# Mutating a minibinder against a Streptomyces LuxR-type regulator

The target was a LuxR C-terminal-related transcriptional regulator from Streptomyces.

Target sequence: MTGPGRPRLGERRRGGRGAGRGRDAEAALSRIEELTLAERDVLRLLGTGLSNAEIAGQLYLSAGTVKAHISRTLTRTGCANRVQAAVLAHDVGLLNDR

Starting binder sequence: MLEEILKMSNKELFEYFKKEYGKNPKKFSEEFSKMQERGKKEGKLSDDQADTFFALFVAALKAQ

In silico complex, binder last:
Amino acid sequence: MTGPGRPRLGERRRGGRGAGRGRDAEAALSRIEELTLAERDVLRLLGTGLSNAEIAGQLYLSAGTVKAHISRTLTRTGCANRVQAAVLAHDVGLLNDR
Amino acid sequence: MLEEILKMSNKELFEYFKKEYGKNPKKFSEEFSKMQERGKKEGKLSDDQADTFFALFVAALKAQ
């Protein structure tokens, strides 16, 4: 008869990435999937702590355009404010993505 | 929270945010968010102060 499906683990291998967080990560990633590239850039920059004026300068956009992008990004991600957006960006790893 | 943090230097704020975030990330993020919104609504938090506090909050988040 077949034994258990798991090897006896003669190797002490640890795959290592916290396999138990798939549901939270999947939900977080789904919240950003429909963002335009500009909105994703805004979310990433919010996650670095920049003000609206600083984001506008880095993206070569007007302050009004940045404000509109932030508003739309908050709506699409279900964030009530930029603090929640910055935490979201951190949780999905946008800050660590080159 | 606002009355206390308005008296702090940027260095003190960063250490305070780092400490409090580390205790309970979700709860502190919610409290910080409420402080920002309430401070602006009540006219006690300028846009520049809000930007500074946000930058220090994110720095504390990244320092975890």

All structures and outcomes below were computed with a structural model and remain unverified by experiment.

Round 1. What p.Phe32Ile, p.Phe57Met and p.Val58Ile produced together was far weaker predicted binding. In the starting binder, Phe32 touched the target's Val83, Phe57 covered Val83 and Val87, and Val58 lay against Thr48 and Gly49. The variant could not be placed reliably on the target. Losing two aromatic rings around Val83 may have been the cause, but no single mutation could be blamed.

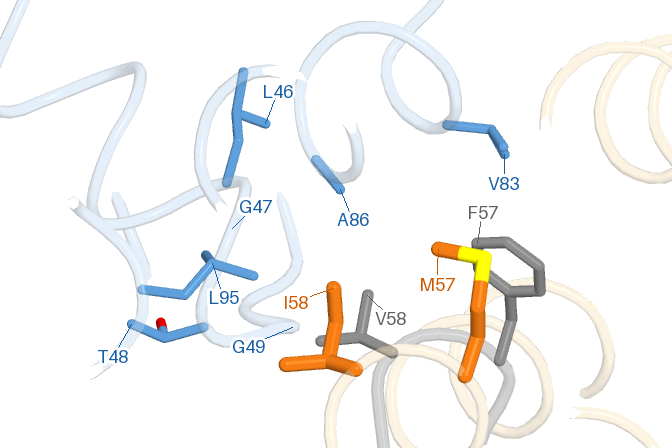
The binder's p.Val58Ile and p.Phe57Met near target Thr48, Gly49 and Val83, with old side chains gray, new ones orange and target residues blue. Here and below, any dashes link polar atoms that lie close in one sampled model; the discussion ignores those that don't recur across predictions.

Round 2. There was reason to expect that p.Phe54Asn made binding much weaker. From the binder's fourth helix, Phe54 had reached five target residues: Leu46, Gly49, Arg82, Val83 and Ala86. With asparagine, the model found no convincing binding position. A small polar amide was probably a poor substitute for a broad ring on this largely nonpolar surface.

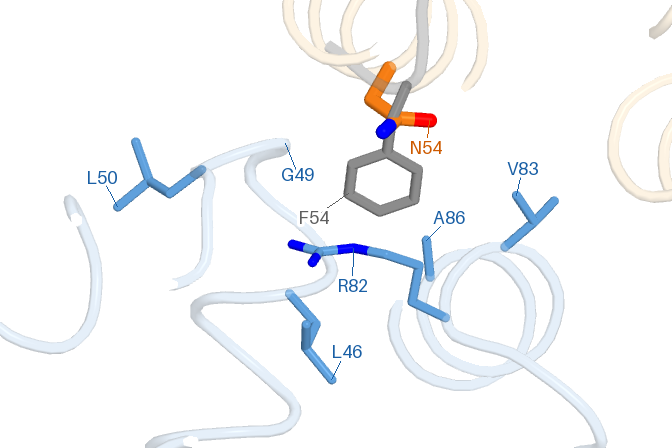
The binder's p.Phe54Asn with target Leu46, Gly49, Arg82, Val83 and Ala86.

Round 3. The short version for p.Lys62Arg: likely better binding. Near the end of the fourth helix, Lys62 had only grazed the target's Gly47 and Leu95. Arginine settled against Leu95, although the binder's Phe54 lost touch with Leu46. Both side chains are positive, so the gain may have come from arginine's longer reach and flat tip. This variant became the parent sequence.

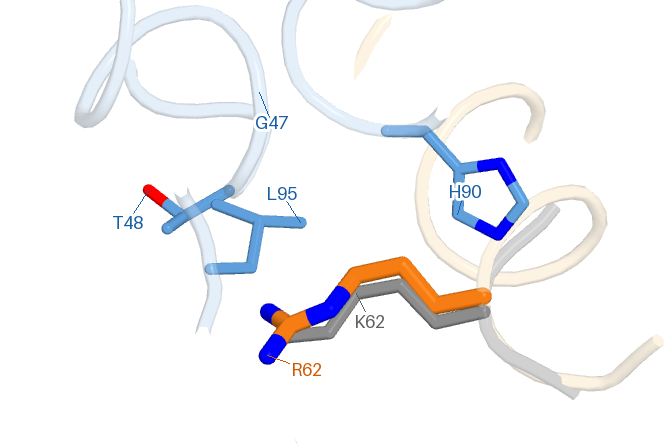
The binder's p.Lys62Arg with target Gly47, His90 and Leu95.

Round 4. Relative to the parent sequence, p.Leu61Met strengthened the predicted association with the target. Methionine met the same target residues as leucine, Val87 and His90, so the contacts alone did not explain the gain. Its flexible, unbranched chain may have fitted them more closely. The mutation was carried forward.

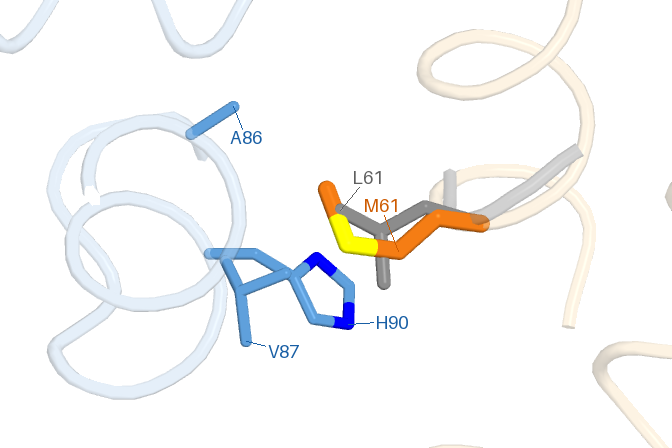
The binder's p.Leu61Met with target Ala86, Val87 and His90.

Round 5. The modelled interaction between the target and the variant with p.Phe54Ile, p.Met61Phe and p.Arg62Lys suffered badly. No dependable complex emerged. The variant had removed the ring beside the target's Val83 and Ala86, put a rigid ring where methionine met Val87 and His90, and given up the arginine next to Leu95. Any of these could have contributed.

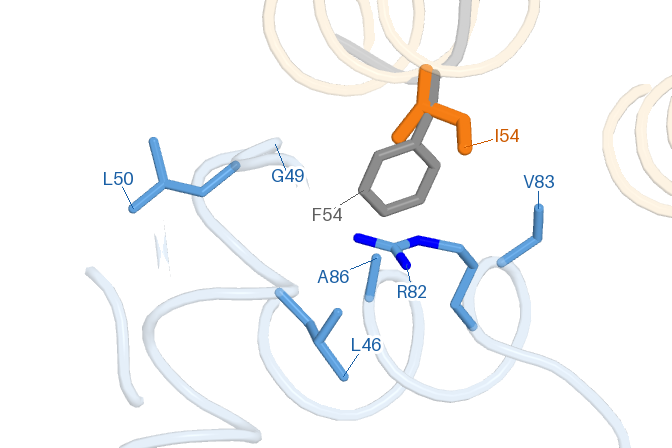
The binder's p.Phe54Ile, laid onto the earlier design's pose, with target Leu46, Gly49, Arg82, Val83 and Ala86.

Round 6. Together, p.Phe32Ile, p.Ser33Glu and p.Met61Tyr produced far weaker predicted binding. Ile32 still touched the target's Val83. Ser33 had contacted Val83 and hydrogen-bonded to Asn81, whereas Glu33 lay against both and contacted Gln84, moving the hydrogen bond there. Tyr61 kept Val87 and His90 and added a hydrogen bond to Asp91. The extra contacts did not account for the decline, and its source among the three mutations was unclear.

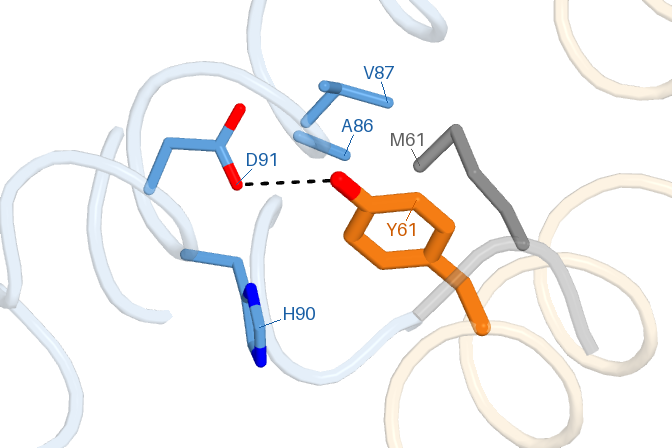
The binder's p.Met61Tyr with target Val87, His90 and Asp91.

Round 7. There was reason to expect that p.Val58Thr left binding about as strong as before. Valine had rested on the target's Thr48 and Gly49. Threonine, similar in shape but carrying a hydroxyl, met Gly47 and Gly49 and hydrogen-bonded to the Gly49 backbone, while the binder's Met61 picked up Ala86. The bond may only have repaid the cost of taking the hydroxyl out of water. The parent sequence was kept.

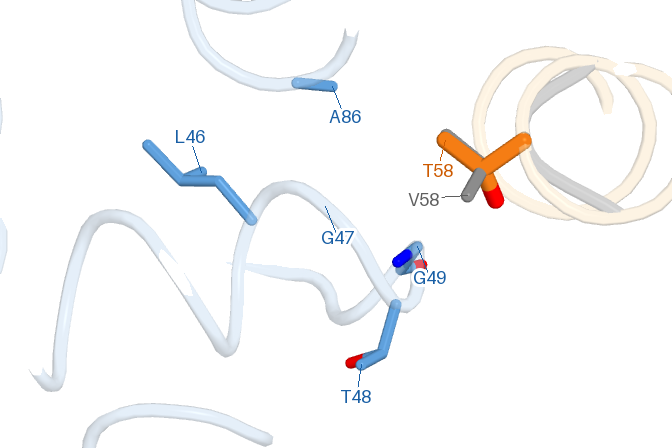
The binder's p.Val58Thr with target Gly47, Thr48 and Gly49.

Round 8. The short version for p.Ser29Leu, p.Phe32Tyr and p.Arg62His: likely worse binding. On the binder's third helix, Leu29 made firm contact with the target's Val87, which serine had merely brushed. Tyr32 stayed on Val83, but Ser33 lost it. His62 traded arginine's contact with Leu95 for one with His90 and a hydrogen bond to the Gly47 backbone. Leaving Leu95 might have been costly, though that change was not isolated.

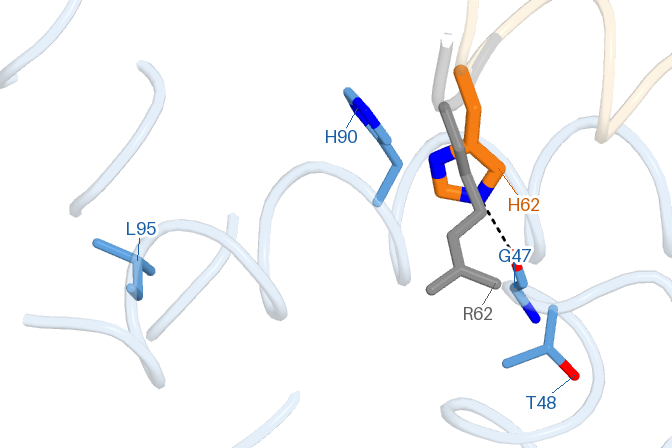
The binder's p.Arg62His with target Gly47, His90 and Leu95.

Round 9. Relative to the parent sequence, p.Ser29Lys, p.Asp51Tyr and p.Phe57Asp greatly weakened the predicted association. The model could not settle on a complex. Asp51 had touched the target's Ser51, while Phe57 and, faintly, Ser29 had contacted Val83 and Val87. Bringing two charged side chains to these nonpolar valines was a plausible problem, but the bulky tyrosine could also have mattered.

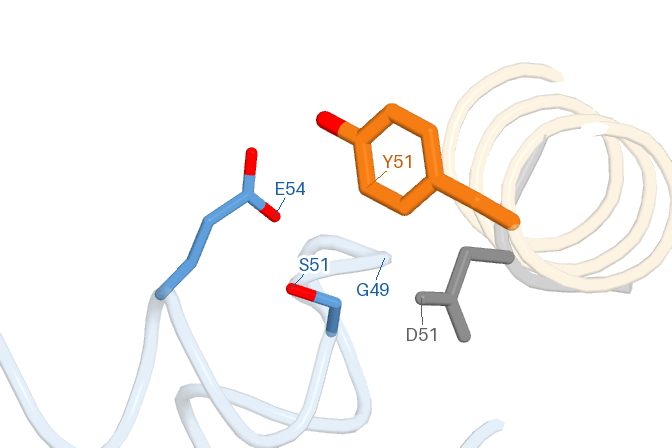
The binder's p.Asp51Tyr, laid onto the earlier design's pose, with target Gly49, Ser51 and Glu54.

Round 10. The computed interaction between the target and the p.Met61Tyr variant suffered severely. Tyrosine retained methionine's contacts with the target's Val87 and His90, added Ala86, and hydrogen-bonded to the backbone of Ala86 and Val87. Those gains did not explain the result. A rigid, bulky ring may fit poorly here, an inference consistent with rounds 5 and 6. This mutation alone could have accounted for the decline in round 6.

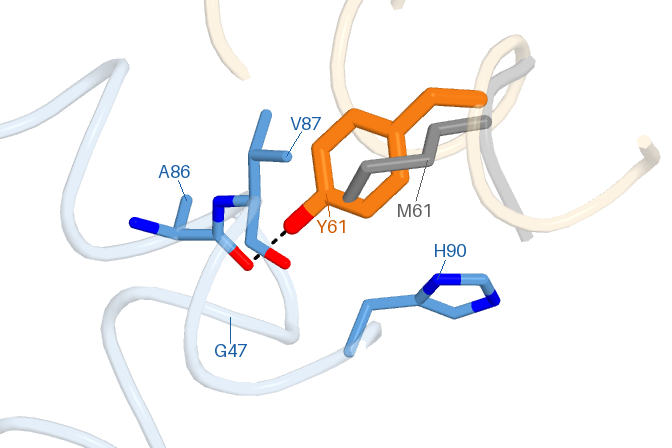
The binder's p.Met61Tyr with target Ala86, Val87 and His90.

Round 11. What p.Asp51Asn produced was essentially unaltered predicted binding. Asparagine touched the target's Ser51 just as aspartate had. The two are nearly identical in shape, which suggested that the negative charge mattered little here. The parent sequence kept Asp51.

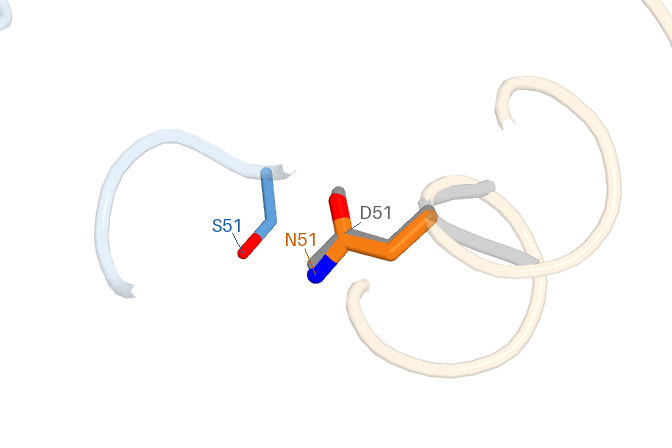
The binder's p.Asp51Asn with target Ser51.

Round 12. There was reason to expect that p.Asn10Asp, p.Ser29Thr and p.Val58Thr together made binding stronger. Position 10, in the binder's second helix, had no consistent target contact before or after. Thr29 turned serine's glancing contact with the target's Val87 into a steady one, perhaps through its extra methyl group. Thr58 again shifted from Thr48 to Gly47 and kept Gly49, this time without the hydrogen bond. The binder's Met61 gained Ala86, and Ser33 lost Val83. Since p.Val58Thr alone had made little difference, the benefit probably involved one or both of the others, or the combination. All three entered the parent sequence.

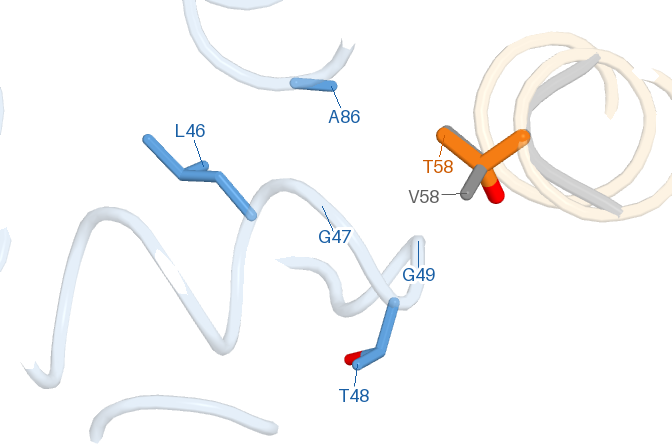
The binder's p.Val58Thr with target Gly47, Thr48 and Gly49.

Round 13. The short version for p.Asp51Thr: likely worse binding. Threonine only skimmed the target's Ser51, which both aspartate and asparagine had contacted properly. Because threonine branches close to the backbone, it may have lacked their reach.

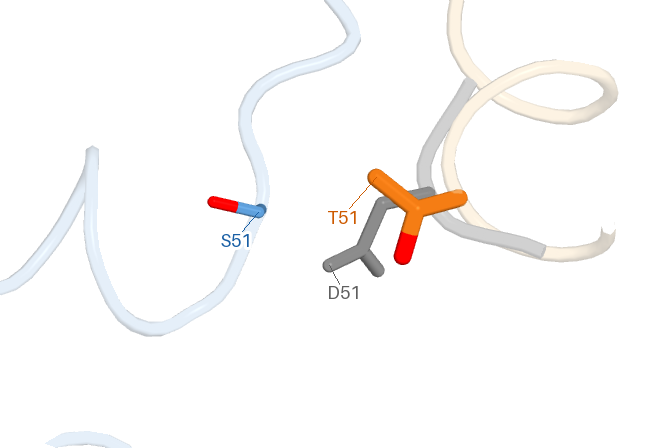
The binder's p.Asp51Thr with target Ser51.

Round 14. Relative to the parent sequence, p.Phe54Leu sharply weakened the predicted association. Phe54, by now back in touch with the target's Leu46, had spanned five residues. Leucine kept Arg82 and Val83 but missed Leu46, Gly49 and Ala86. The binder's Met61 also lost Ala86, while Ser33 regained Val83. Nonpolar character alone was apparently insufficient: the site seemed to need the ring's breadth, in line with the asparagine and isoleucine variants.

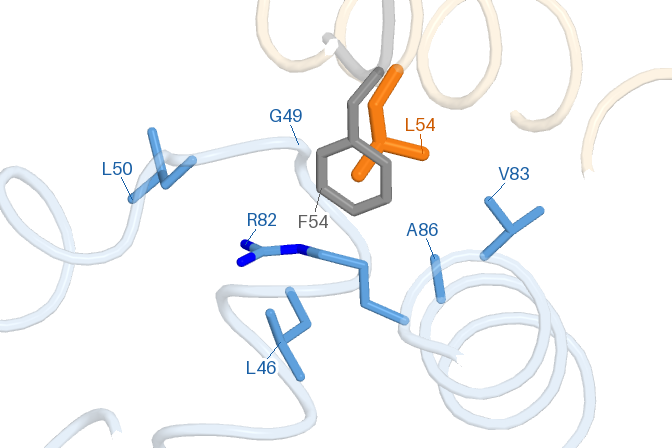
The binder's p.Phe54Leu with target Leu46, Gly49, Arg82, Val83 and Ala86.

Round 15. The predicted interaction between the target and the p.Phe57Glu variant suffered heavily. Phe57 had covered the target's Val83 and Val87, and with glutamate there was no trustworthy binding arrangement. Valine side chains offer a carboxylate nothing to pair with. Since the variants with methionine and aspartate here also fared poorly, albeit alongside other mutations, losing the ring may have mattered as well as adding the charge.

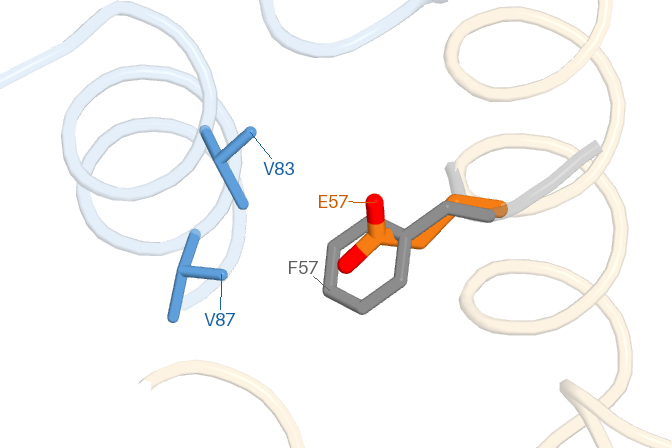
The binder's p.Phe57Glu, laid onto the earlier design's pose, with target Val83 and Val87.

Round 16. What p.Phe32His produced was much weaker predicted binding. Histidine still touched the target's Val83, and the binder's Thr29 gained Gln84, so no lost contact explained the drop. The smaller, more polar ring may have covered Val83 less well or supported the binder's fold less effectively. Variants with isoleucine or tyrosine here had also declined, though always with other mutations present.

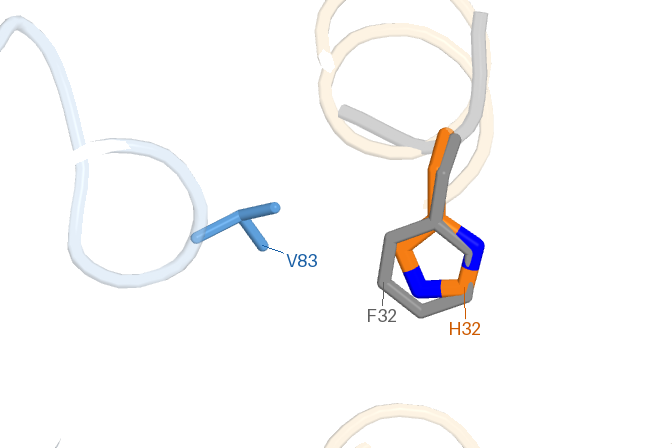
The binder's p.Phe32His with target Val83.

The best design overall was the parent sequence from round 12, carrying p.Asn10Asp, p.Ser29Thr, p.Val58Thr, p.Leu61Met and p.Lys62Arg. It was predicted to bind far better than the starting design, and its interface was modelled with confidence.

Final binder sequence: MLEEILKMSDKELFEYFKKEYGKNPKKFTEEFSKMQERGKKEGKLSDDQADTFFALFTAAMRAQ

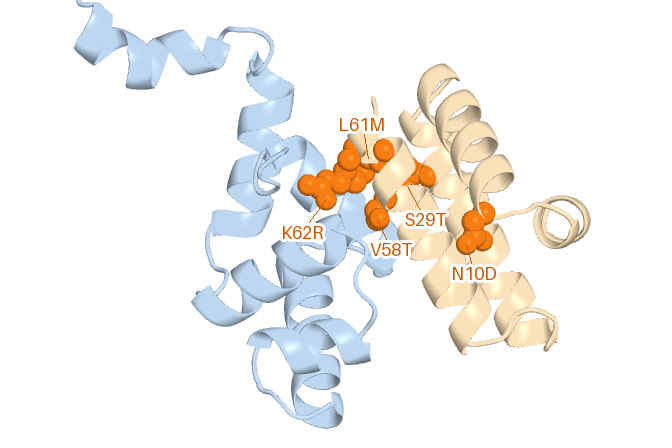
The whole final complex, with the target pale blue, the binder pale orange and the side chains that differ from the start as orange spheres.

The predictions favored a binder that covered the target's nonpolar Val83, Ala86 and Val87 with three phenylalanines: Phe54, which also reached Leu46, Gly49 and Arg82, Phe57 across both valines, and Phe32 on Val83. Around them, the model preferred a flexible methionine at binder position 61 against the target's Ala86, Val87 and His90, arginine at 62 against Leu95, and aspartate or asparagine at 51 beside Ser51. Position 58 accepted valine or threonine next to the target's Gly49, while Thr29 and Asp10 had support only as part of a combination. The predictions argued against smaller, polar or charged replacements for the three rings, tyrosine at 61 and threonine at 51. They also gave little reason to chase extra hydrogen bonds at the expense of a close nonpolar fit.